# A nanobody against a Strongyloidea long-chain-fatty-acid–CoA ligase

Target sequence, possibly a single domain of the ligase: MSYREVEAKVSVVAAGLKDLATGDEPKVVIFAETRAHWLITALACFRANIPIVTVYATLGEDAIAHAIDETGSSILVTSSELLVKVVNLGKRCASLHTLVYFPKVDKAAPEPDLTQFQYVYIT

Starting nanobody (VHH): QVQLQESGGGLVQAGGSLRLSCAASGNIIYILEYGWYRQAPGKEREFVAAIYARSNTKYADSVKGRFTISRDNAKNTVYLQMNSLKPEDTAVYYCASNNDPYWGQGTQVTVSS

A model of the two together, with the target as the first chain:
Amino acid sequence: MSYREVEAKVSVVAAGLKDLATGDEPKVVIFAETRAHWLITALACFRANIPIVTVYATLGEDAIAHAIDETGSSILVTSSELLVKVVNLGKRCASLHTLVYFPKVDKAAPEPDLTQFQYVYIT
Amino acid sequence: QVQLQESGGGLVQAGGSLRLSCAASGNIIYILEYGWYRQAPGKEREFVAAIYARSNTKYADSVKGRFTISRDNAKNTVYLQMNSLKPEDTAVYYCASNNDPYWGQGTQVTVSS
């Protein structure tokens, strides 16, 4: 992914997240491998002045839920590869209503059941 | 997986109005960003308008005040309302998203003087 491609993606994600980050003290939880999508999300949050909560991709559901509940985060950003780990968080975490995820570049994979989230966005 | 289909183009007189639609296939999954682009014969494709998440919008200077982008999440559809059309707006209009950069056939808009 080139610098220009990264910058374009950061700009789109920042504008989208700023529009989604409403209410008192909105926070974004980033649950992604430390790769391009993680960096894009982190830079987008910095650009949009949104506090971030990082959760390493190796953590299990309990650890992710704990981080979300402790921070009161409303938005979870993740990758399509990690969606299976978060499917139950929409009902489990009272503050969490919105999921944003990056699709696979080369292939469309079937998404898991994401109906526990009130709002789901693909970017 | 997500497919975008443009419609609503046609022939219109200068000063007239036209509304383009961009329908996305899918259920409860919304596209974070929709963009309209256009390409006139012999010119490069140019940005027209974008809408993000709920209501945040951006416009090219050449269309500000004349074009309005909006979205209806219940219908998973984005609209481009084009008012005060000029012959220089003649182009093929494309709907695209950041998560699906492939361009379709578009919809032809022709503005006669």

## The site

The site joined a target helix, running through K9, V12, A15, G16 and D19, to a target strand comprising V120, Y121 and I122. The nanobody's CDR1 lay along the strand, its Y30 and L32 making backbone hydrogen bonds to it. CDR2 gathered around the target's D19, and CDR3 reached K9 and V12. Residues are numbered sequentially along each chain, not by an antibody scheme.

All structures and binding effects here were computed, and none was measured. Each mutant was built on and compared with the incumbent, the best design up to that point.

## CDR1 and CDR2, across strand and helix

I28L+Y52W was predicted to reduce affinity relative to the starting design. The binder's I28 had only grazed target V120, while Y52 had rested on A15 in the helix. The mutant could not be placed reliably. Tryptophan may have been too bulky against the helix, but its effect could not be separated from the leucine's.

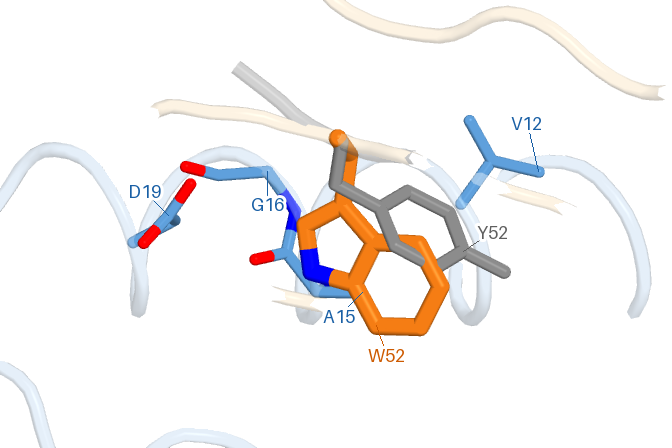
Y52W on the earlier design's pose near target V12, A15, G16 and D19, with the old side chain gray, the new one orange and target residues blue. Dashes in these pictures mark polar contacts in a single prediction; the text counts only contacts that most of the models share.

I28L+I29L+A53M was modeled next and appeared to impair binding. The binder's I29 had packed against target E111, V120 and I122, and A53 had sat among D19, L20 and Y121. No dependable pose emerged, so crowding by the much longer methionine was only a possibility.

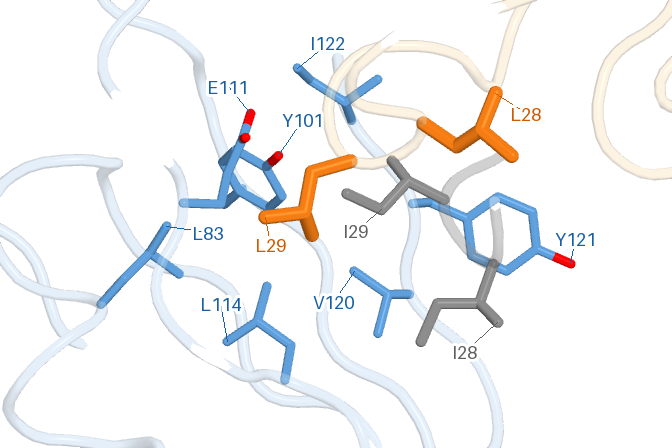
I29L and I28L on the earlier design's pose, with target Y101, E111, L114, V120 and I122.

The predicted interaction suffered with I29Y+A53H+R54Y. Alongside the changes at 29 and 53, this removed the binder's R54, which had lain against target D19 and hydrogen-bonded to both D19 and T22. Losing a positive charge beside an aspartate could have been costly, though the uncertain pose left that unconfirmed.

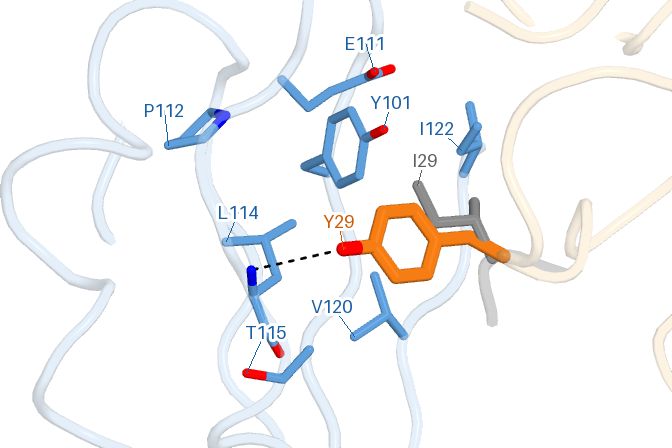
I29Y with target Y101, E111, P112, L114, V120 and I122.

I31L+L32V+R54Y was also predicted to lower affinity. The binder's I31 had been marginal, but L32 had bridged helix and strand by touching target G16, Y121 and T123. Valine would reach less far across that gap, and R54 was again missing. No trustworthy pose was available to distinguish these explanations.

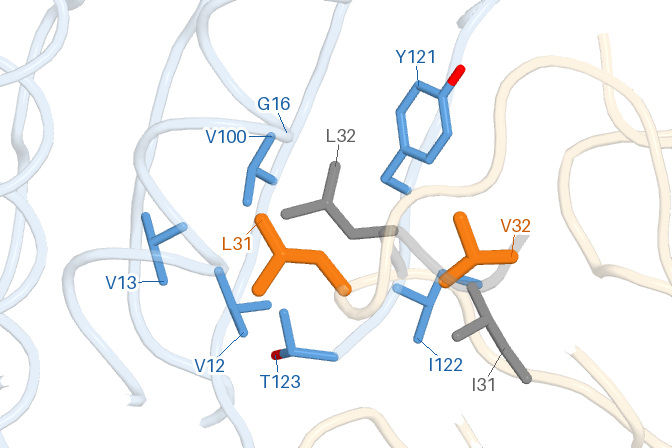
L32V and I31L with target V12, V13, G16, Y121, I122 and T123.

In the model, I29Y+N56T appeared to enhance binding, and it became the incumbent. The binder's T56 kept the asparagine's packing and backbone hydrogen bond to target D19 and added a further hydrogen bond, as suits a hydroxyl near a carboxylate. Y29 gave up the isoleucine's packing and found no lasting partner. The contacts pointed toward position 56, but neither mutation was tested alone.

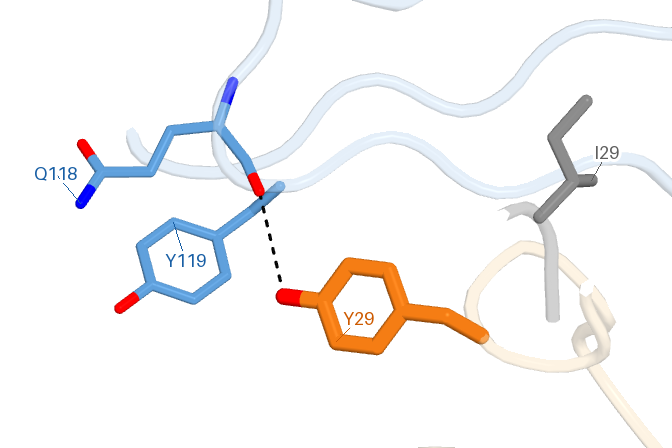
I29Y with the old binder laid onto the new pose, beside target Q118 and Y119.

## The helix face, from D19 to K9

The computed interaction suffered greatly with Y52F+T56D. In the incumbent, the binder's Y52 had covered target A15, G16 and D19, and T56 had bonded to D19. The mutant's placement was unresolved. An aspartate at 56 would face another negative charge, making repulsion a plausible cause, although the loss of the tyrosine hydroxyl may also have mattered.

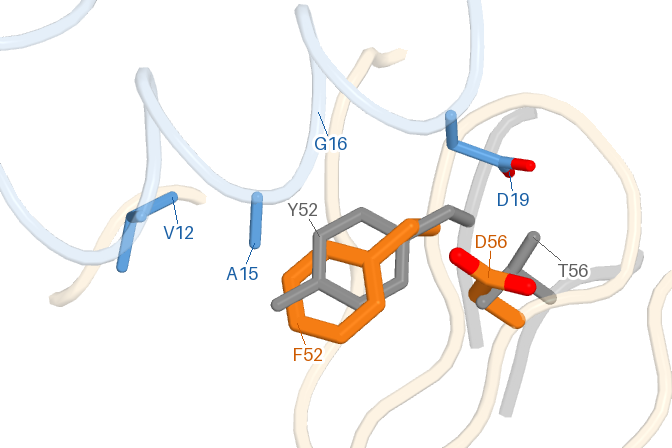
Y52F and T56D with target V12, A15, G16 and D19.

S55P+N98D was predicted to reduce affinity sharply. The binder's S55 had only brushed target D19, whereas N98 had hydrogen-bonded to K9 and to the backbone of I122. Proline could have distorted the CDR2 turn, and aspartate lacks asparagine's side-chain hydrogen-bond donor. With no credible pose, both remained conjecture.

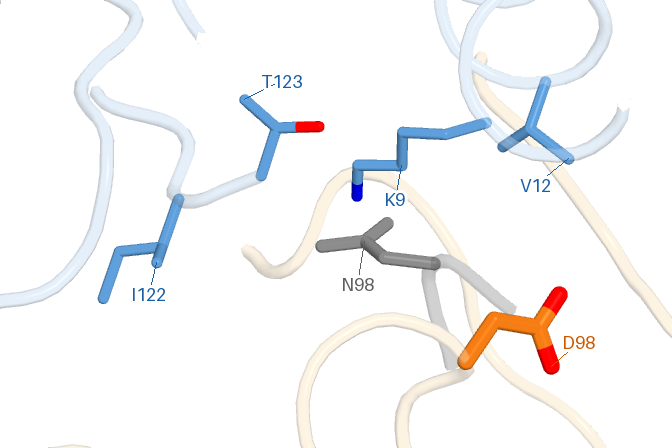
N98D with target K9, V12, I122 and T123.

Modeling Y52L+N98W+Y102W suggested severely impaired binding. The mutant took the binder's aromatic ring at 52 off the helix and put a bulky ring in place of the hydrogen-bonding N98. The binder's Y102 had made no persistent contact. Again, the model did not settle on a pose that could show which change mattered.

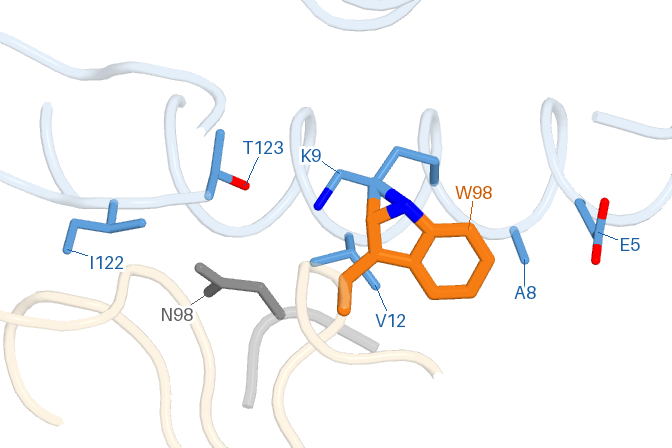
N98W with target E5, A8, K9, V12, I122 and T123.

The predicted interaction benefited greatly from L32F+A53P+N99F, which became the incumbent. The binder's L32 had been touching target G16 and L20. F32 kept those contacts, extended to V13, L17, V100, Y121 and T123, and made a backbone hydrogen bond with I122.

P53 lost the alanine's backbone hydrogen bond to D19 but packed against target G16, D19, L20 and Y121. F99 replaced an asparagine that had no steady partner, and met target K9, V13 and T123. Fuller burial of the nonpolar surface between helix and strand probably explained the gain, with the credit belonging to the set.

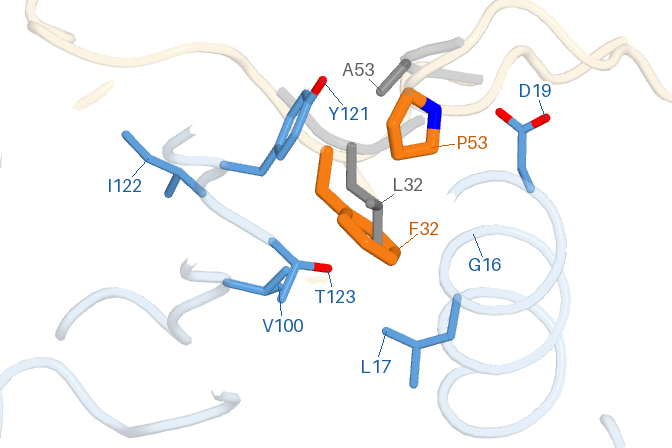
L32F and A53P with target G16, L17, D19, V100, Y121, I122 and T123.

## The strand edge, the D19 region and CDR3

Y30I+T56Y was predicted to enhance affinity and took over as the incumbent. The binder's I30 kept the tyrosine's backbone hydrogen bonds to target V120 and I122 and its packing on Y121, so that pairing did not need a ring. Y56 bonded to D19 through the backbone, in place of the threonine's hydrogen bond, and extended the packing to A15.

Elsewhere, the binder's F32 traded target L17 for V12. Its F99 gained a backbone hydrogen bond to K9 and its D100 a salt bridge to the same lysine, while N98 let go of K9 and V12. Broader coverage of the helix may have helped.

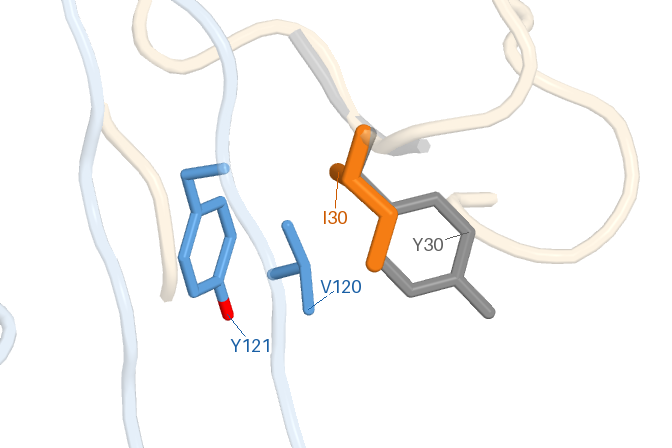
Y30I beside target V120 and Y121.

Y52F+Y56T+P101E, when modeled, appeared to impair binding severely. The binder's F52 kept the tyrosine's contacts, and E101 formed a salt bridge with target K9 where proline had made no steady contact. However, T56 no longer reached A15, and F32 slipped off V12 and V13. The added charge pair apparently did not make up for the lost packing.

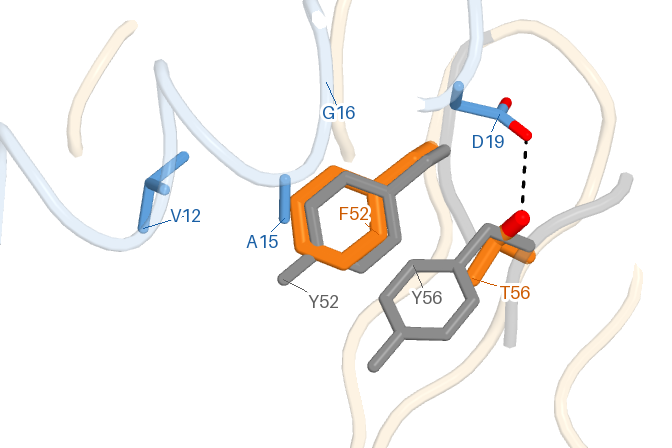
Y52F and Y56T with target V12, A15, G16 and D19.

The computed interaction suffered with N98P+P101E. The binder's N98 had only skimmed target V12, and neither new residue engaged the target consistently. D100 picked up target P103 but lost its salt bridge with K9, suggesting that moving a proline within CDR3 had changed how the loop presented that aspartate.

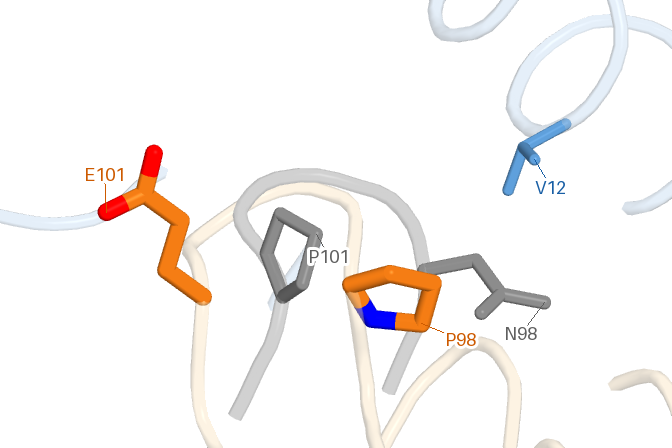
N98P and P101E with target V12.

I28S+Y52F+Y56T was predicted to reduce affinity by a wide margin. The binder's position 28 stayed at the fringe of target E111, and F52 again matched the tyrosine's contacts. T56 bonded well to D19 but left A15 uncovered. F32 moved from V12 and V13 toward L17 and L20, and I30 lost its backbone pairing with V120, hinting at a shift across the interface.

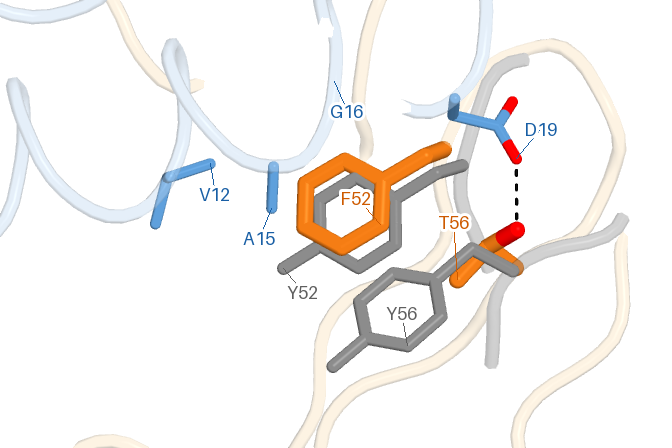
Y52F and Y56T against target V12, A15, G16 and D19.

The model of S55G+N98P indicated impaired binding. The binder's G55 kept the backbone hydrogen bond to target D19, and P98 was as peripheral to V12 as the asparagine had been, so the mutated residues' own contacts explained little. Neighboring Y56 did lose A15, perhaps because glycine loosened the turn.

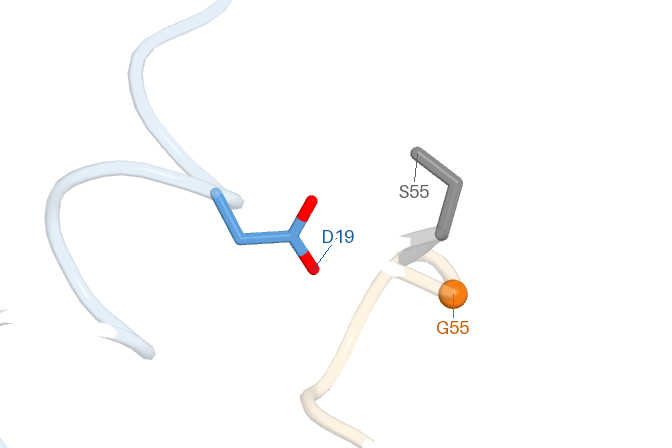
S55G beside target D19.

The predicted interaction suffered heavily with Y56T+P101E. The binder's E101 again paired with target K9, but T56 lost A15, both F32 and Y52 lost V12, and F99 lost its backbone bond to K9. The drop was large even with Y52 retained, which cast suspicion on the threonine.

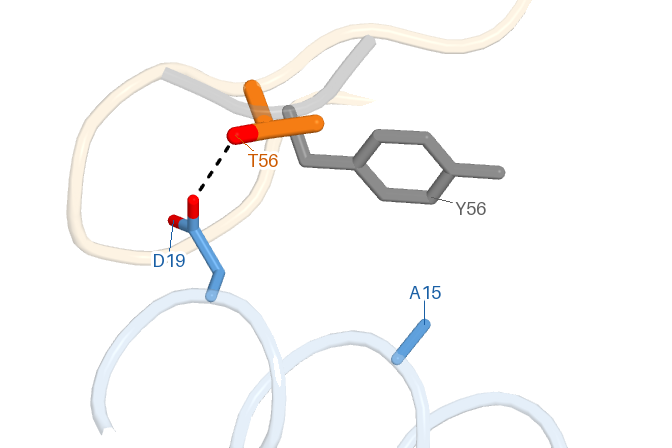
Y56T with target A15 and D19.

Y56T+N98P was likewise predicted to reduce affinity steeply. The binder's P98 packed on target V12 and made a backbone hydrogen bond to K9, yet A15 was again uncovered and F32 left V12 and V13.

N98P and P101E together had cost less than either did when paired with Y56T, and every return to threonine had fared very poorly. Threonine had been part of a gain when it replaced asparagine, but the tyrosine ring appeared to suit this position better, possibly by also steadying F32 against V12.

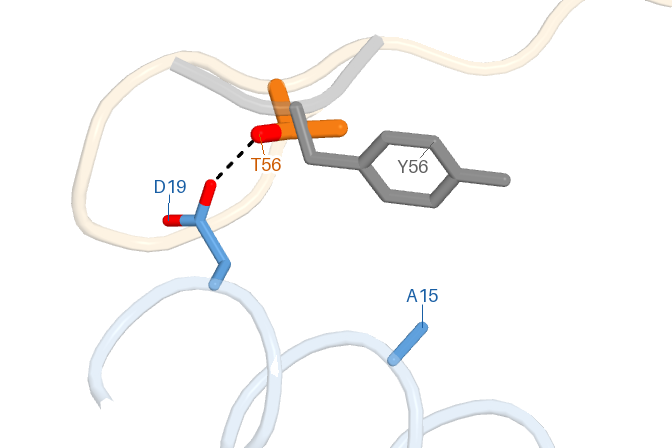
Y56T next to target A15 and D19.

## The K9 patch and the CDR1 side chains

S97D+F99Y appeared in the model to impair binding severely. The binder's S97 had just reached target T123, and D97 made no lasting contact. Y99 kept the phenylalanine's contacts with target K9, V13, I40, F102 and T123 and added V12 and H37, but a longer contact list did not translate into a better prediction.

Burying a hydroxyl in this largely nonpolar patch may have been costly, as may the new charge at 97. CDR1 also lost the backbone pairing of I30 with target V120 and the bond from Y29 to the L114 backbone.

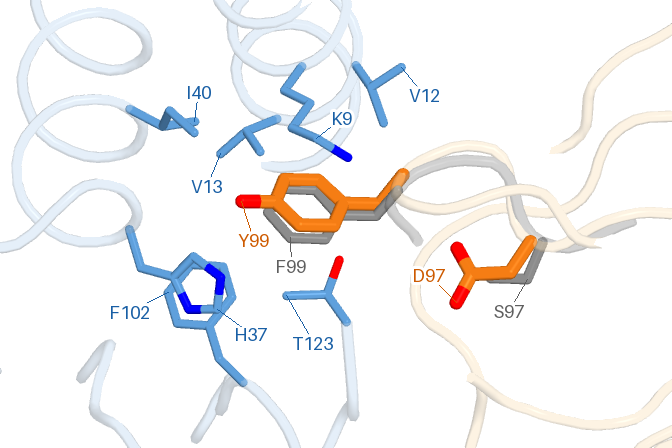
F99Y and S97D with target K9, V12, V13, H37, I40, F102 and T123.

The computed interaction suffered greatly with Y29L+F32I. In the incumbent, the binder's Y29 had packed against target Y101, L114 and V120 and hydrogen-bonded to the backbone of P112 and L114, while F32 had spanned helix and strand. Leucine cannot make those side-chain hydrogen bonds, and isoleucine would fill less of the gap. No reliable pose was obtained, so the loss could not be apportioned.

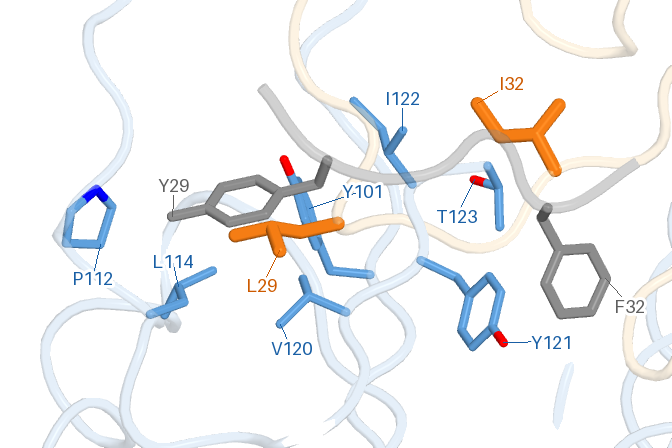
F32I and Y29L on the earlier design's pose, with target Y101, P112, L114, V120, Y121, I122 and T123.

## The resulting interface

The best design overall carried I29Y+Y30I+L32F+A53P+N56Y+N99F relative to the start. It was predicted to bind far better than the starting nanobody, with a confidently modeled interface.

Its sequence: QVQLQESGGGLVQAGGSLRLSCAASGNIYIIFEYGWYRQAPGKEREFVAAIYPRSYTKYADSVKGRFTISRDNAKNTVYLQMNSLKPEDTAVYYCASNFDPYWGQGTQVTVSS

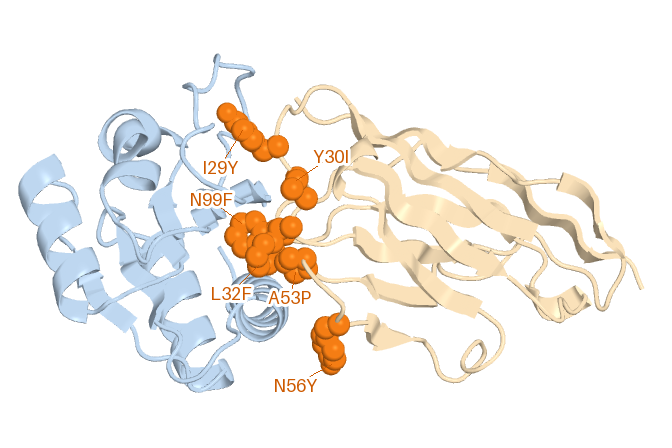
The whole final complex, with the target pale blue, the binder pale orange and side chains that differ from the start as orange spheres.

## What this target wants from a binder

The predictions favored nonpolar packing between helix and strand, held by backbone pairing from binder positions 30 and 32 to target V120 and I122. They favored phenylalanine at 32, reaching target V12, V13, G16 and Y121, and phenylalanine at 99, against V13, I40 and F102. Isoleucine sufficed at 30, and tyrosine at 29 supplied both packing and hydrogen bonds to the target loop at P112 and L114.

In CDR2, the favored arrangement had tyrosines at 52 and 56 covering target A15, a compact proline at 53 against L20 and Y121, and backbone hydrogen bonds from 54 through 56 to D19. In CDR3, the binder's D100 complemented target K9.

The predictions argued most consistently against exchanging Y56 for threonine. They also disfavored mutants with smaller, branched residues at 32, bulky ones at 53, aspartate facing target D19, tyrosine at 99, or replacements for Y52, R54 or N98, although each of these was tested only in combination. An added salt bridge to K9 did not rescue mutants that lost packing on the helix.